# Designing a minibinder for cytochrome c prime

The binder covers a largely helical surface of cytochrome c prime from Pseudomonadota, where aromatic and aliphatic side chains lie among polar groups and several lysines.

Target sequence: MRAFSTLAFAAVVATVALPASAQFAKAEDAIKYRQSALSVLGTHFSRLGAMANGKMPFDAKSAQESAEVVAFMSKLPWAGFGAGTEGGKAKPEVWKEQAKFHDLSGKMEAEVVKLNAAAKTGNLDNLKTAFGPAANSCKSCHDSFRNK

Starting binder: MDDDEMTYEEMEAAFQEFLQDPDVDPFDLLGAFAAFAGAGNDPEARREFRELVRERRRERDENR

The two are predicted to dock like this:
């Protein structure tokens, strides 16, 4: 005879982390999101670089459109690095040093905002002047998290 | 042609490989943005970009 009291013990499932900052159902979705955002950002950033360095003809409208994309997209990848999203070949230092990560990503965002403002002038010399610092901000993130 | 040299056209193609690579380290990708941006006009940036390309190709060979 099996006596089972009804335990209203709704097992709280799983500490499977859906962290408080998660915008994604699964870690794989966050990884794809940040890689896709960086791919779009890099596509437009390289077009600006090609114009700034004389490898592609300068076109004021194209530069304005690409700089707007770069400025907008520069805010997006970082949401894909929330808690519980380790993996996708990202270095674990990102999750160990969150304050440093946010500081560097915020500096990059600030520089690409200045790049967008320069592109809006339609002036190639302004674009060239702003492009270098924006590129250096990308390098700073790389150098800080390139470990080894 | 020297195996260590990349034309700008080859660098551009390699940069597209970075952009389309779902397995690239996102911070190596950011490094590629900076290095490729200068590679056409700056020998140091060109050298840095080549090293990123070689390192990524080595990693892909290891991962098969």
């Amino acid at each position: 005879m099996r006596a089972f009291s009804t335990l209203a013990f709704a097992a709280v499932v799983a500490t499977v982390a859906l962290p408080a900052s998660a915008q994604f159902a699964k870690a794989e979705d966050a990884i794809k999101y940040r890689q896709s955002a960086l791919s779009v950002l890099g596509t437009h950033f390289s077009r600006l670089g090609a114009m700034a360095n004389g490898k592609m003809p300068f076109d004021a409208k194209s530069a304005q459109e690409s700089a707007e994309v770069v400025a907008f997209m520069s805010k997006l990848p970082w949401a894909g690095f929330g808690a519980g999203t380790e993996g996708g070949k990202a270095k674990p230092e990102v999750w160990k040093e969150q304050a440093k990560f946010h500081d560097l990503s915020g500096k990059m965002e600030a520089e690409v905002v200045k790049l967008n403002a320069a592109a809006k002038t339609g002036n190639l010399d302004n674009l060239k002047t702003a492009f270098g610092p924006a590129a250096n901000s990308c390098k700073s993130c790389h150098d800080s998290f390139r470990n080894k | 042609m020297d195996d260590d040299e990349m034309t700008y056209e080859e660098m551009e193609a390699a940069f597209q490989e970075f952009l389309q690579d779902p397995d690239v380290d996102p911070f190596d990708l950011l490094g590629a943005f900076a290095a490729f941006a200068g590679a056409g006009n700056d020998p140091e940036a060109r050298r840095e970009f080549r090293e990123l390309v070689r390192e990524r190709r080595r990693e892909r060979d290891e991962n098969r």

Every structure and outcome here is computed, and none has been checked by experiment. Each trial makes substitutions in the current lead, initially the starting binder.

## Trial 1: Q20E, F36Y

What do an acid in helix 1 and a hydroxyl in helix 2 do?

Result: The variant is predicted to bind worse. Position 20 still lacks a steady partner, and Y36 meets target S46 as phenylalanine did. Elsewhere, binder P26 loses target F81 and A90, possibly explaining the decline.

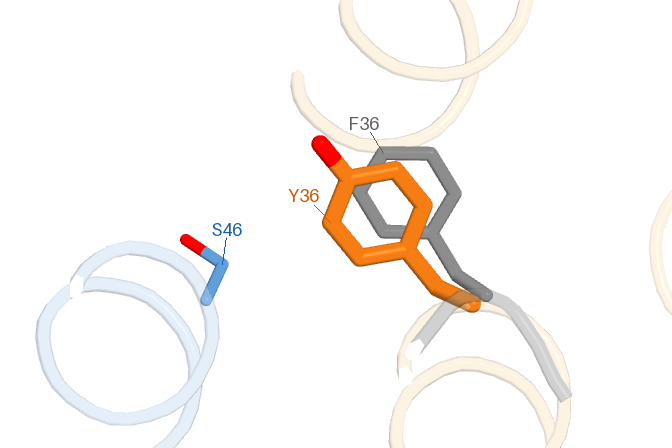
F36Y beside target S46, with the old side chain gray, the new orange and the target blue. The close-ups each come from a single predicted structure, whose polar contacts are dashed; a bond that most other predictions lack is treated as absent in the text.

## Trial 2: D23E, F27L, D28P, F36V

How does reshaping helix 2 and its preceding loop fare?

Result: It comes out behind in the prediction, with no reliable placement. Leucine may fill less of F27's site among target F81, V94, F101, C141 and F145, though the other substitutions could contribute.

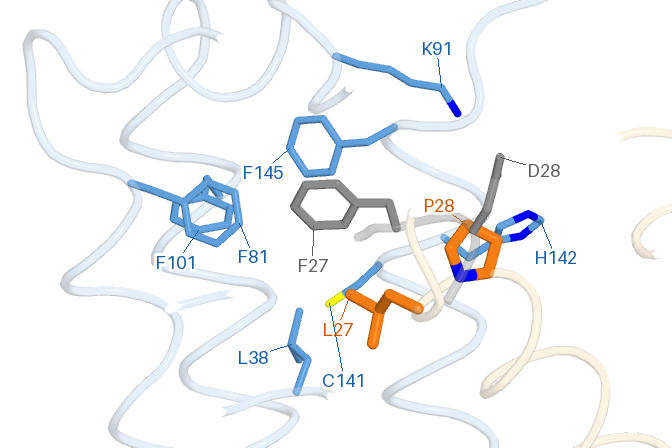
F27L and D28P overlaid on the earlier pose, near target F81, F101 and H142.

## Trial 3: F27Y, L30R, E48F

What if helix 2 gains polarity and helix 3 loses a charge?

Result: The calculation strongly disfavors this and leaves the pose uncertain. Arginine probably buries a charge where L30 met target L38, M108 and C138, while phenylalanine cannot keep E48's salt bridge to target K139.

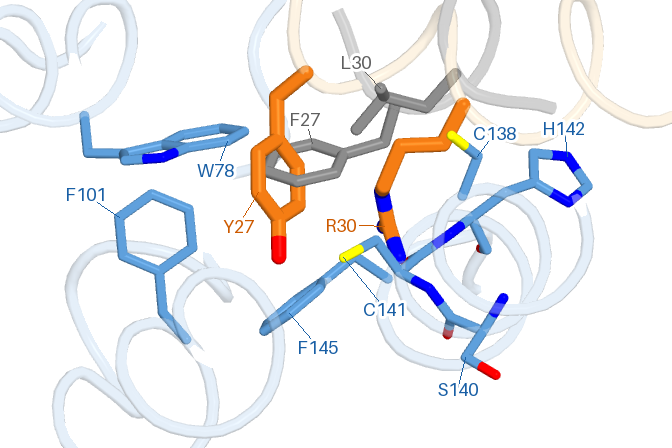
F27Y and L30R overlaid on the earlier pose, near target W78, F101 and C138.

## Trial 4: F15L, F27Y, L52E

What follows from one substitution in each helix?

Result: This is a far poorer predicted binder, without a dependable pose. The F15 ring that rested on target S46 is gone, and Y27's hydroxyl may suit its nonpolar site badly.

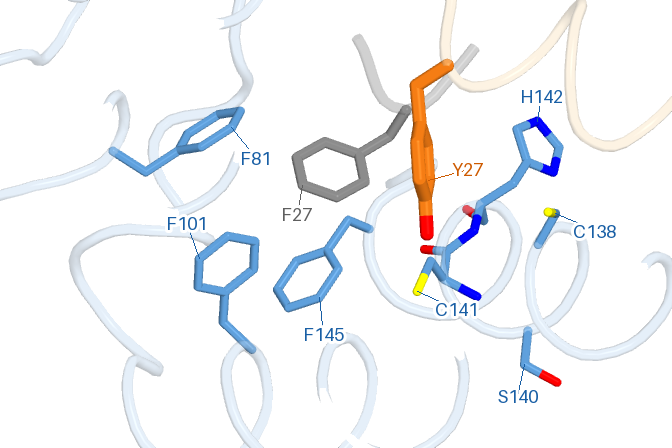
F27Y overlaid on the earlier pose, near target F81, F101 and F145.

## Trial 5: L30N, A34Q

How do two amides fare in helix 2?

Result: They are predicted to be very damaging. No convincing complex emerges, perhaps because asparagine is too polar for L30's site and glutamine crowds the spot where A34 met target K139.

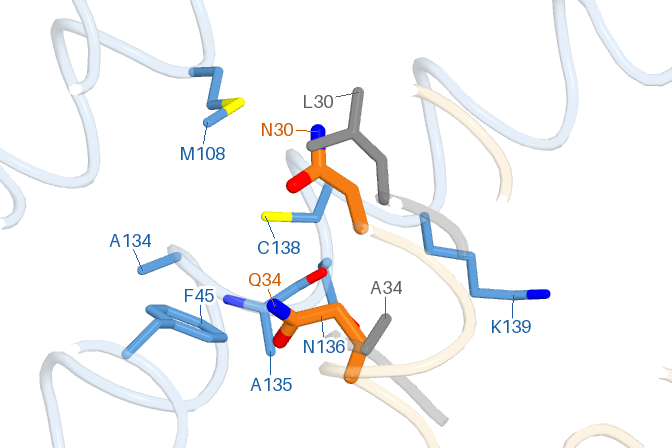
L30N and A34Q overlaid on the earlier pose, near target M108, C138 and K139.

## Trial 6: Q20H, L29Q, F33I

What about histidine in helix 1, with glutamine and isoleucine in helix 2?

Result: They are predicted to be tolerated, leaving the current lead in place. H20 gains a hydrogen bond to target T43, and Q29 one to the backbone of target Q35. I33 keeps target G42 and F45 but loses L38 and L41, so gains and losses may cancel.

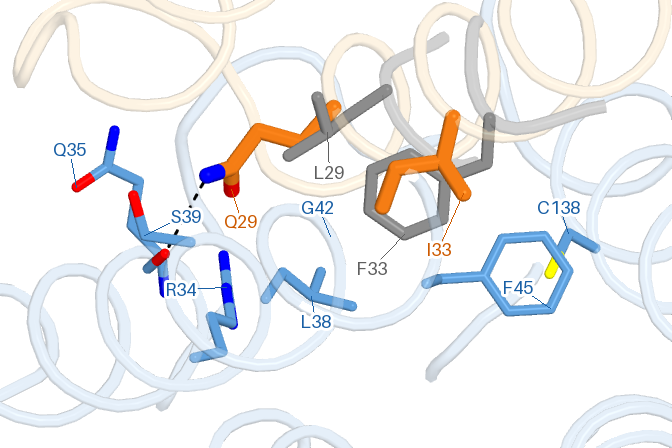
F33I and L29Q beside target Q35, L38, G42 and F45.

## Trial 7: F27M, N41S, A45F

What if helix 2 loses a ring, helix 3 gains one, and a loop side chain shrinks?

Result: The variant is favored by the calculation and becomes the current lead. Flexible M27 keeps F27's nonpolar partners, and both its backbone and binder D28 gain hydrogen bonds to target H142. These may outweigh N41's lost hydrogen bonds to target N53. Binder F45 only grazes target N136 and K139.

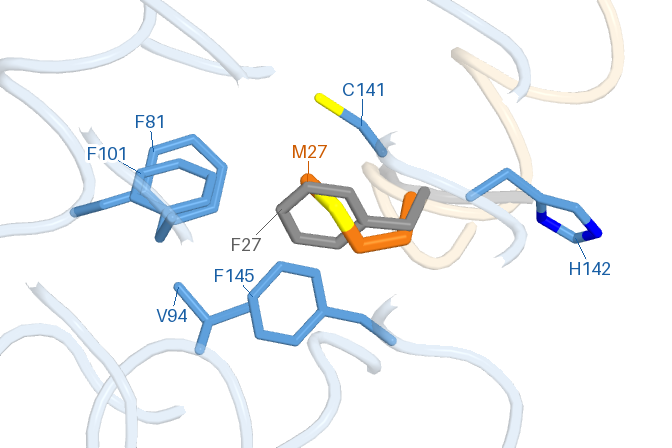
F27M among target F81, V94, F101, H142 and F145.

## Trial 8: D25Q, D28Y, L30W, A37V

How do more bulk and less charge around helix 2 fare?

Result: Predicted binding is much worse, and the placement is uncertain. Both aspartates had formed salt bridges with target K91, and tryptophan may overfill L30's space beside target W78 and M108.

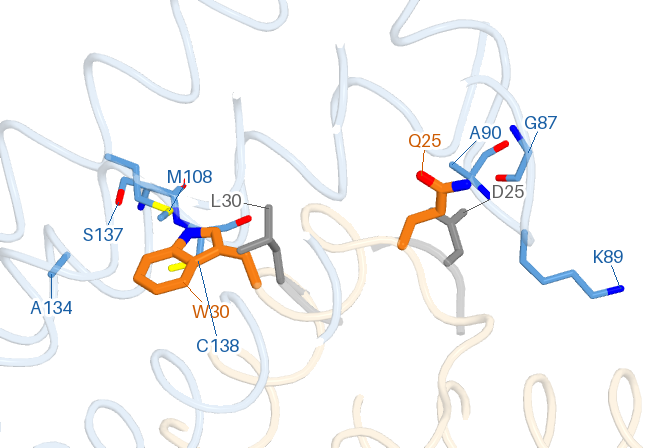
L30W and D25Q overlaid on the earlier pose, near target K89, M108 and C138.

## Trial 9: D23S, V24A, F33Y

What do smaller loop residues and a helix 2 tyrosine bring?

Result: The calculation disfavors them. Y33 hydrogen-bonds to the backbone of target L38 but gives up phenylalanine's packing against target L41 and F45, plausibly a poor exchange. Position 24 also loses its backbone hydrogen bond to target Q35.

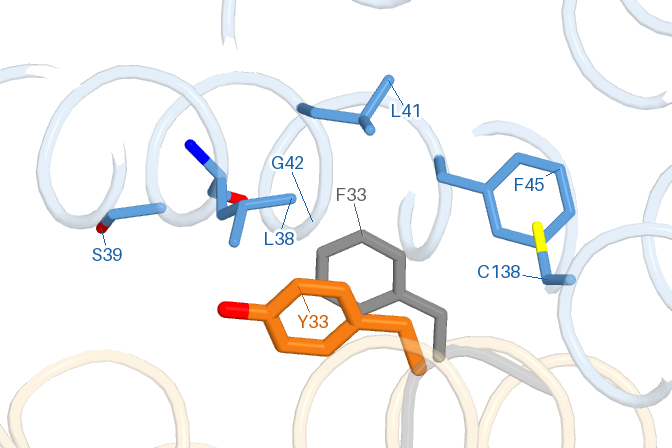
F33Y beside target L38, L41, G42 and F45.

## Trial 10: P26G, D28G, L29A, S41A

What happens when side chains in and after helix 2 are trimmed?

Result: The design falls far behind in the prediction and finds no clear pose. P26 had rested against target F81 and A90, D28 had engaged target K91 and H142, and L29 had covered target L38. Besides removing those side chains, the changes may loosen the helix.

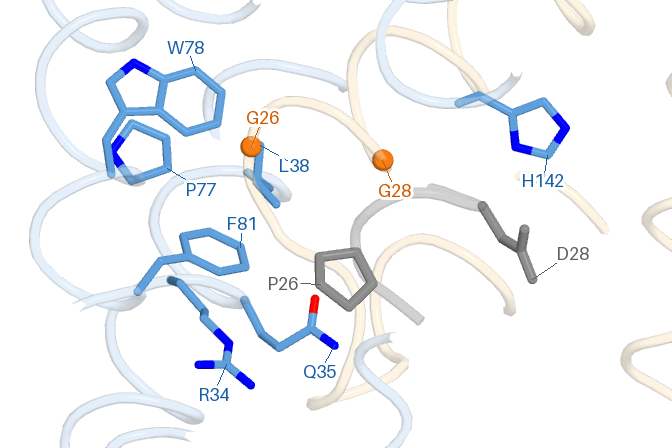
P26G and D28G overlaid on the earlier pose, near target L38, F81 and H142.

## Trial 11: L30I, G40P

How does a leucine isomer in helix 2 combine with a loop proline?

Result: The pair is predicted to be advantageous and is carried forward. I30 keeps target L38 and W78, trading M108 and C141 for C138. P40 lies against target N53 and K55, where glycine only brushed K55, and may stiffen the loop. Binder F45 also settles against target A135 and N136.

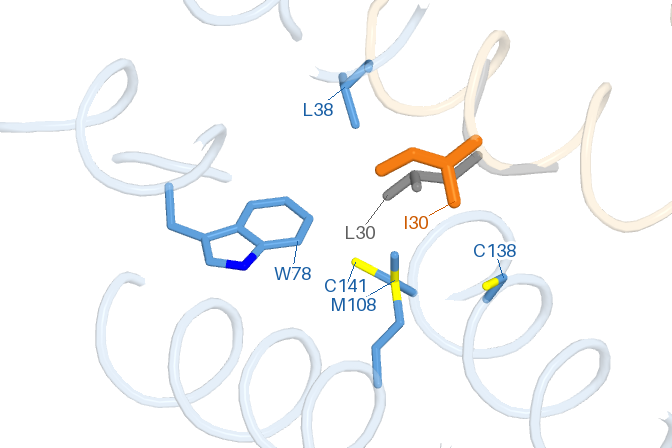
L30I among target L38, W78, M108 and C138.

## Trial 12: M27Y, A34I, A37L

What do larger side chains along helix 2 do?

Result: They make a much poorer predicted binder, with no trustworthy pose. A34 sat against target C138, and A37 against target F45 and F131, where there may be little room beyond a methyl group. Y27 could also contribute.

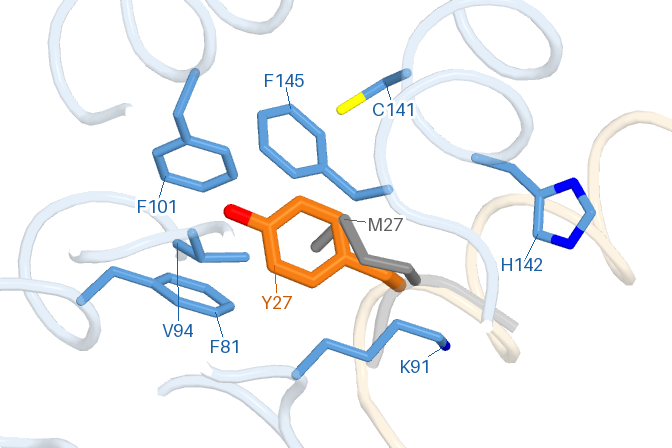
M27Y overlaid on the earlier pose, near target F81, F101 and F145.

## Trial 13: D3E, G38A, R47E, D61A

What comes of a helix 2 methyl group plus scattered changes to charged residues?

Result: The variant comes out ahead in the prediction and becomes the current lead. Contacts do not readily explain why: positions 3, 47 and 61 have no steady partners, and A38, like glycine, only skims the target. Alanine may stabilize the helix.

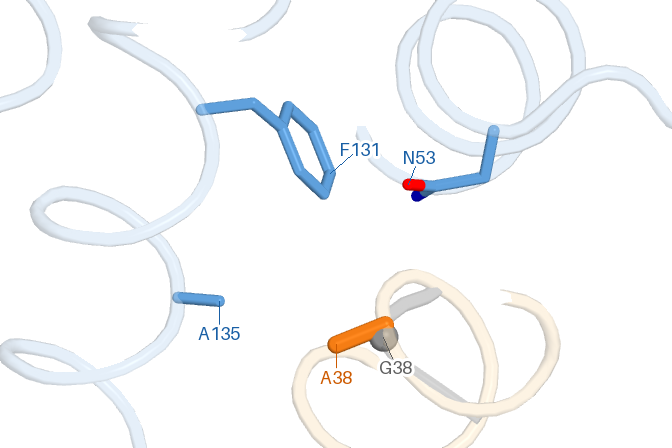
G38A near target N53, F131 and A135.

## Trial 14: E5D, E59Y, R64Q

How do substitutions near the chain ends fare?

Result: They give a better predicted binder, and all are kept. Y59 in helix 3 hydrogen-bonds to target K89, whereas glutamate had no stable contact. This may explain the gain, since positions 5 and 64 remain unengaged.

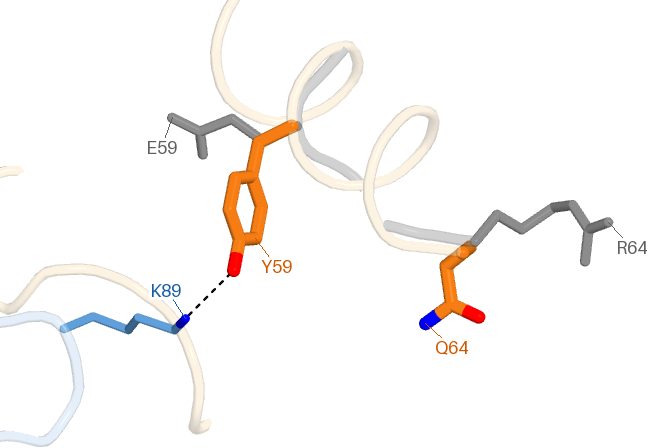
E59Y and R64Q, shown with target K89.

## Trial 15: I30M, P40G, F45A

What if methionine enters helix 2 while positions 40 and 45 revert?

Result: The combination is strongly disfavored by the calculation. M30 keeps target L38 and W78 but exchanges M108 and C138 for C141 and H142. The reversions remove packing against target N53, K55, A135, N136 and K139, probably a costly loss.

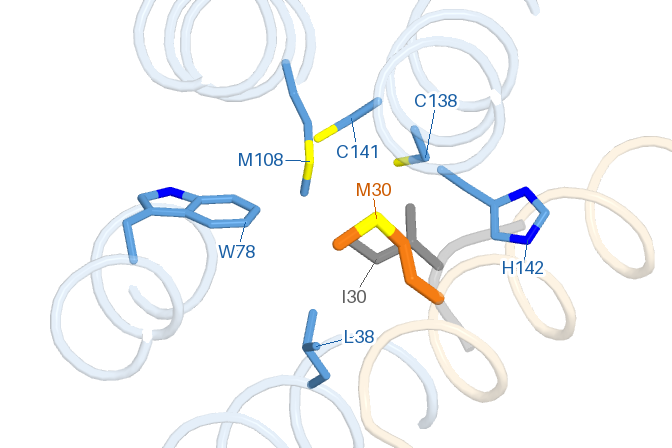
I30M among target L38, W78, M108, C141 and H142.

## Trial 16: M27S, I30F, F33K, A38Q

How does helix 2 respond to new polar groups and a relocated ring?

Result: The change is predicted to be severely damaging, and the pose is unresolved. Serine probably underfills M27's aromatic surroundings, while lysine brings charge to F33's site against target L41, G42, F45 and C138.

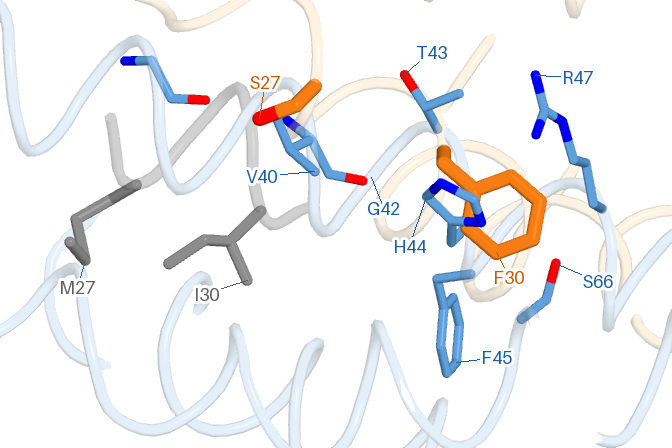
M27S and I30F overlaid on the earlier pose, with target G42, T43 and F45.

## Trial 17: M27Y, F33A

What if helix 2 gains one ring and sheds another?

Result: The design is predicted to bind far worse. Y27 still sits against target F101 and F145 but loses F81 and the backbone hydrogen bond to H142. A33 scarcely reaches target G42 and F45, probably leaving a gap where phenylalanine packed.

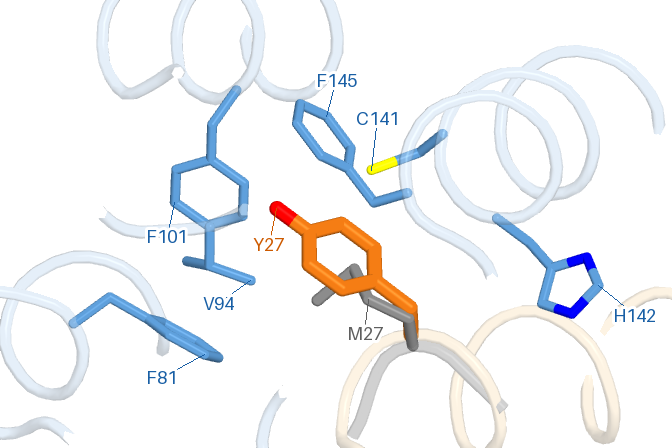
M27Y among target F81, F101, H142 and F145.

## What the target wants

The best design comes from trial 14 and is a far better predicted binder than the start. It carries D3E, E5D, F27M, L30I, G38A, G40P, N41S, A45F, R47E, E59Y, D61A and R64Q.

Final binder: MDEDDMTYEEMEAAFQEFLQDPDVDPMDLIGAFAAFAAAPSDPEFREEFRELVRERRRYRAENQ

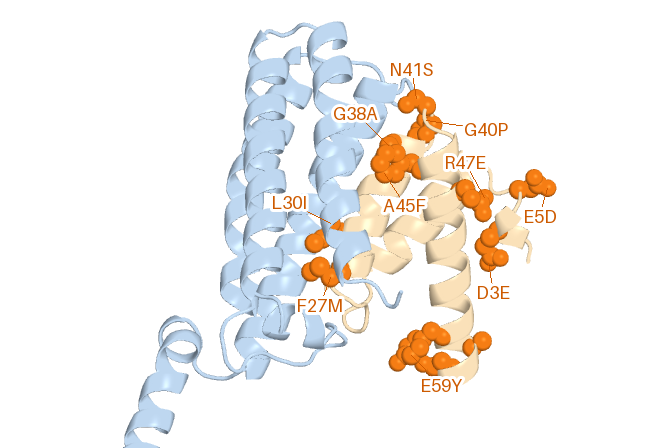
The final complex, with the target pale blue, the binder pale orange and substituted side chains as orange spheres.

Substitutions always came in groups, so preferences at single positions are inferences. The predictions favor a closely fitted nonpolar face on binder helix 2: methionine at 27 among the target's phenylalanines, isoleucine or leucine at 30, phenylalanine at 33 (isoleucine was tolerated in one combination), and alanines at 34 and 37.

Around that face, they favor packing from binder P26, P40 and F45. They also favor polar partners for the target's basic residues: binder D25 for K91, D28 for H142, E48 for K139 and Y59 for K89.

The calculations argue against combinations that put tyrosine at 27, polar or aromatic residues at 30, tyrosine, lysine or alanine at 33, or extra bulk at 34 and 37, and against stripping away the surrounding packing.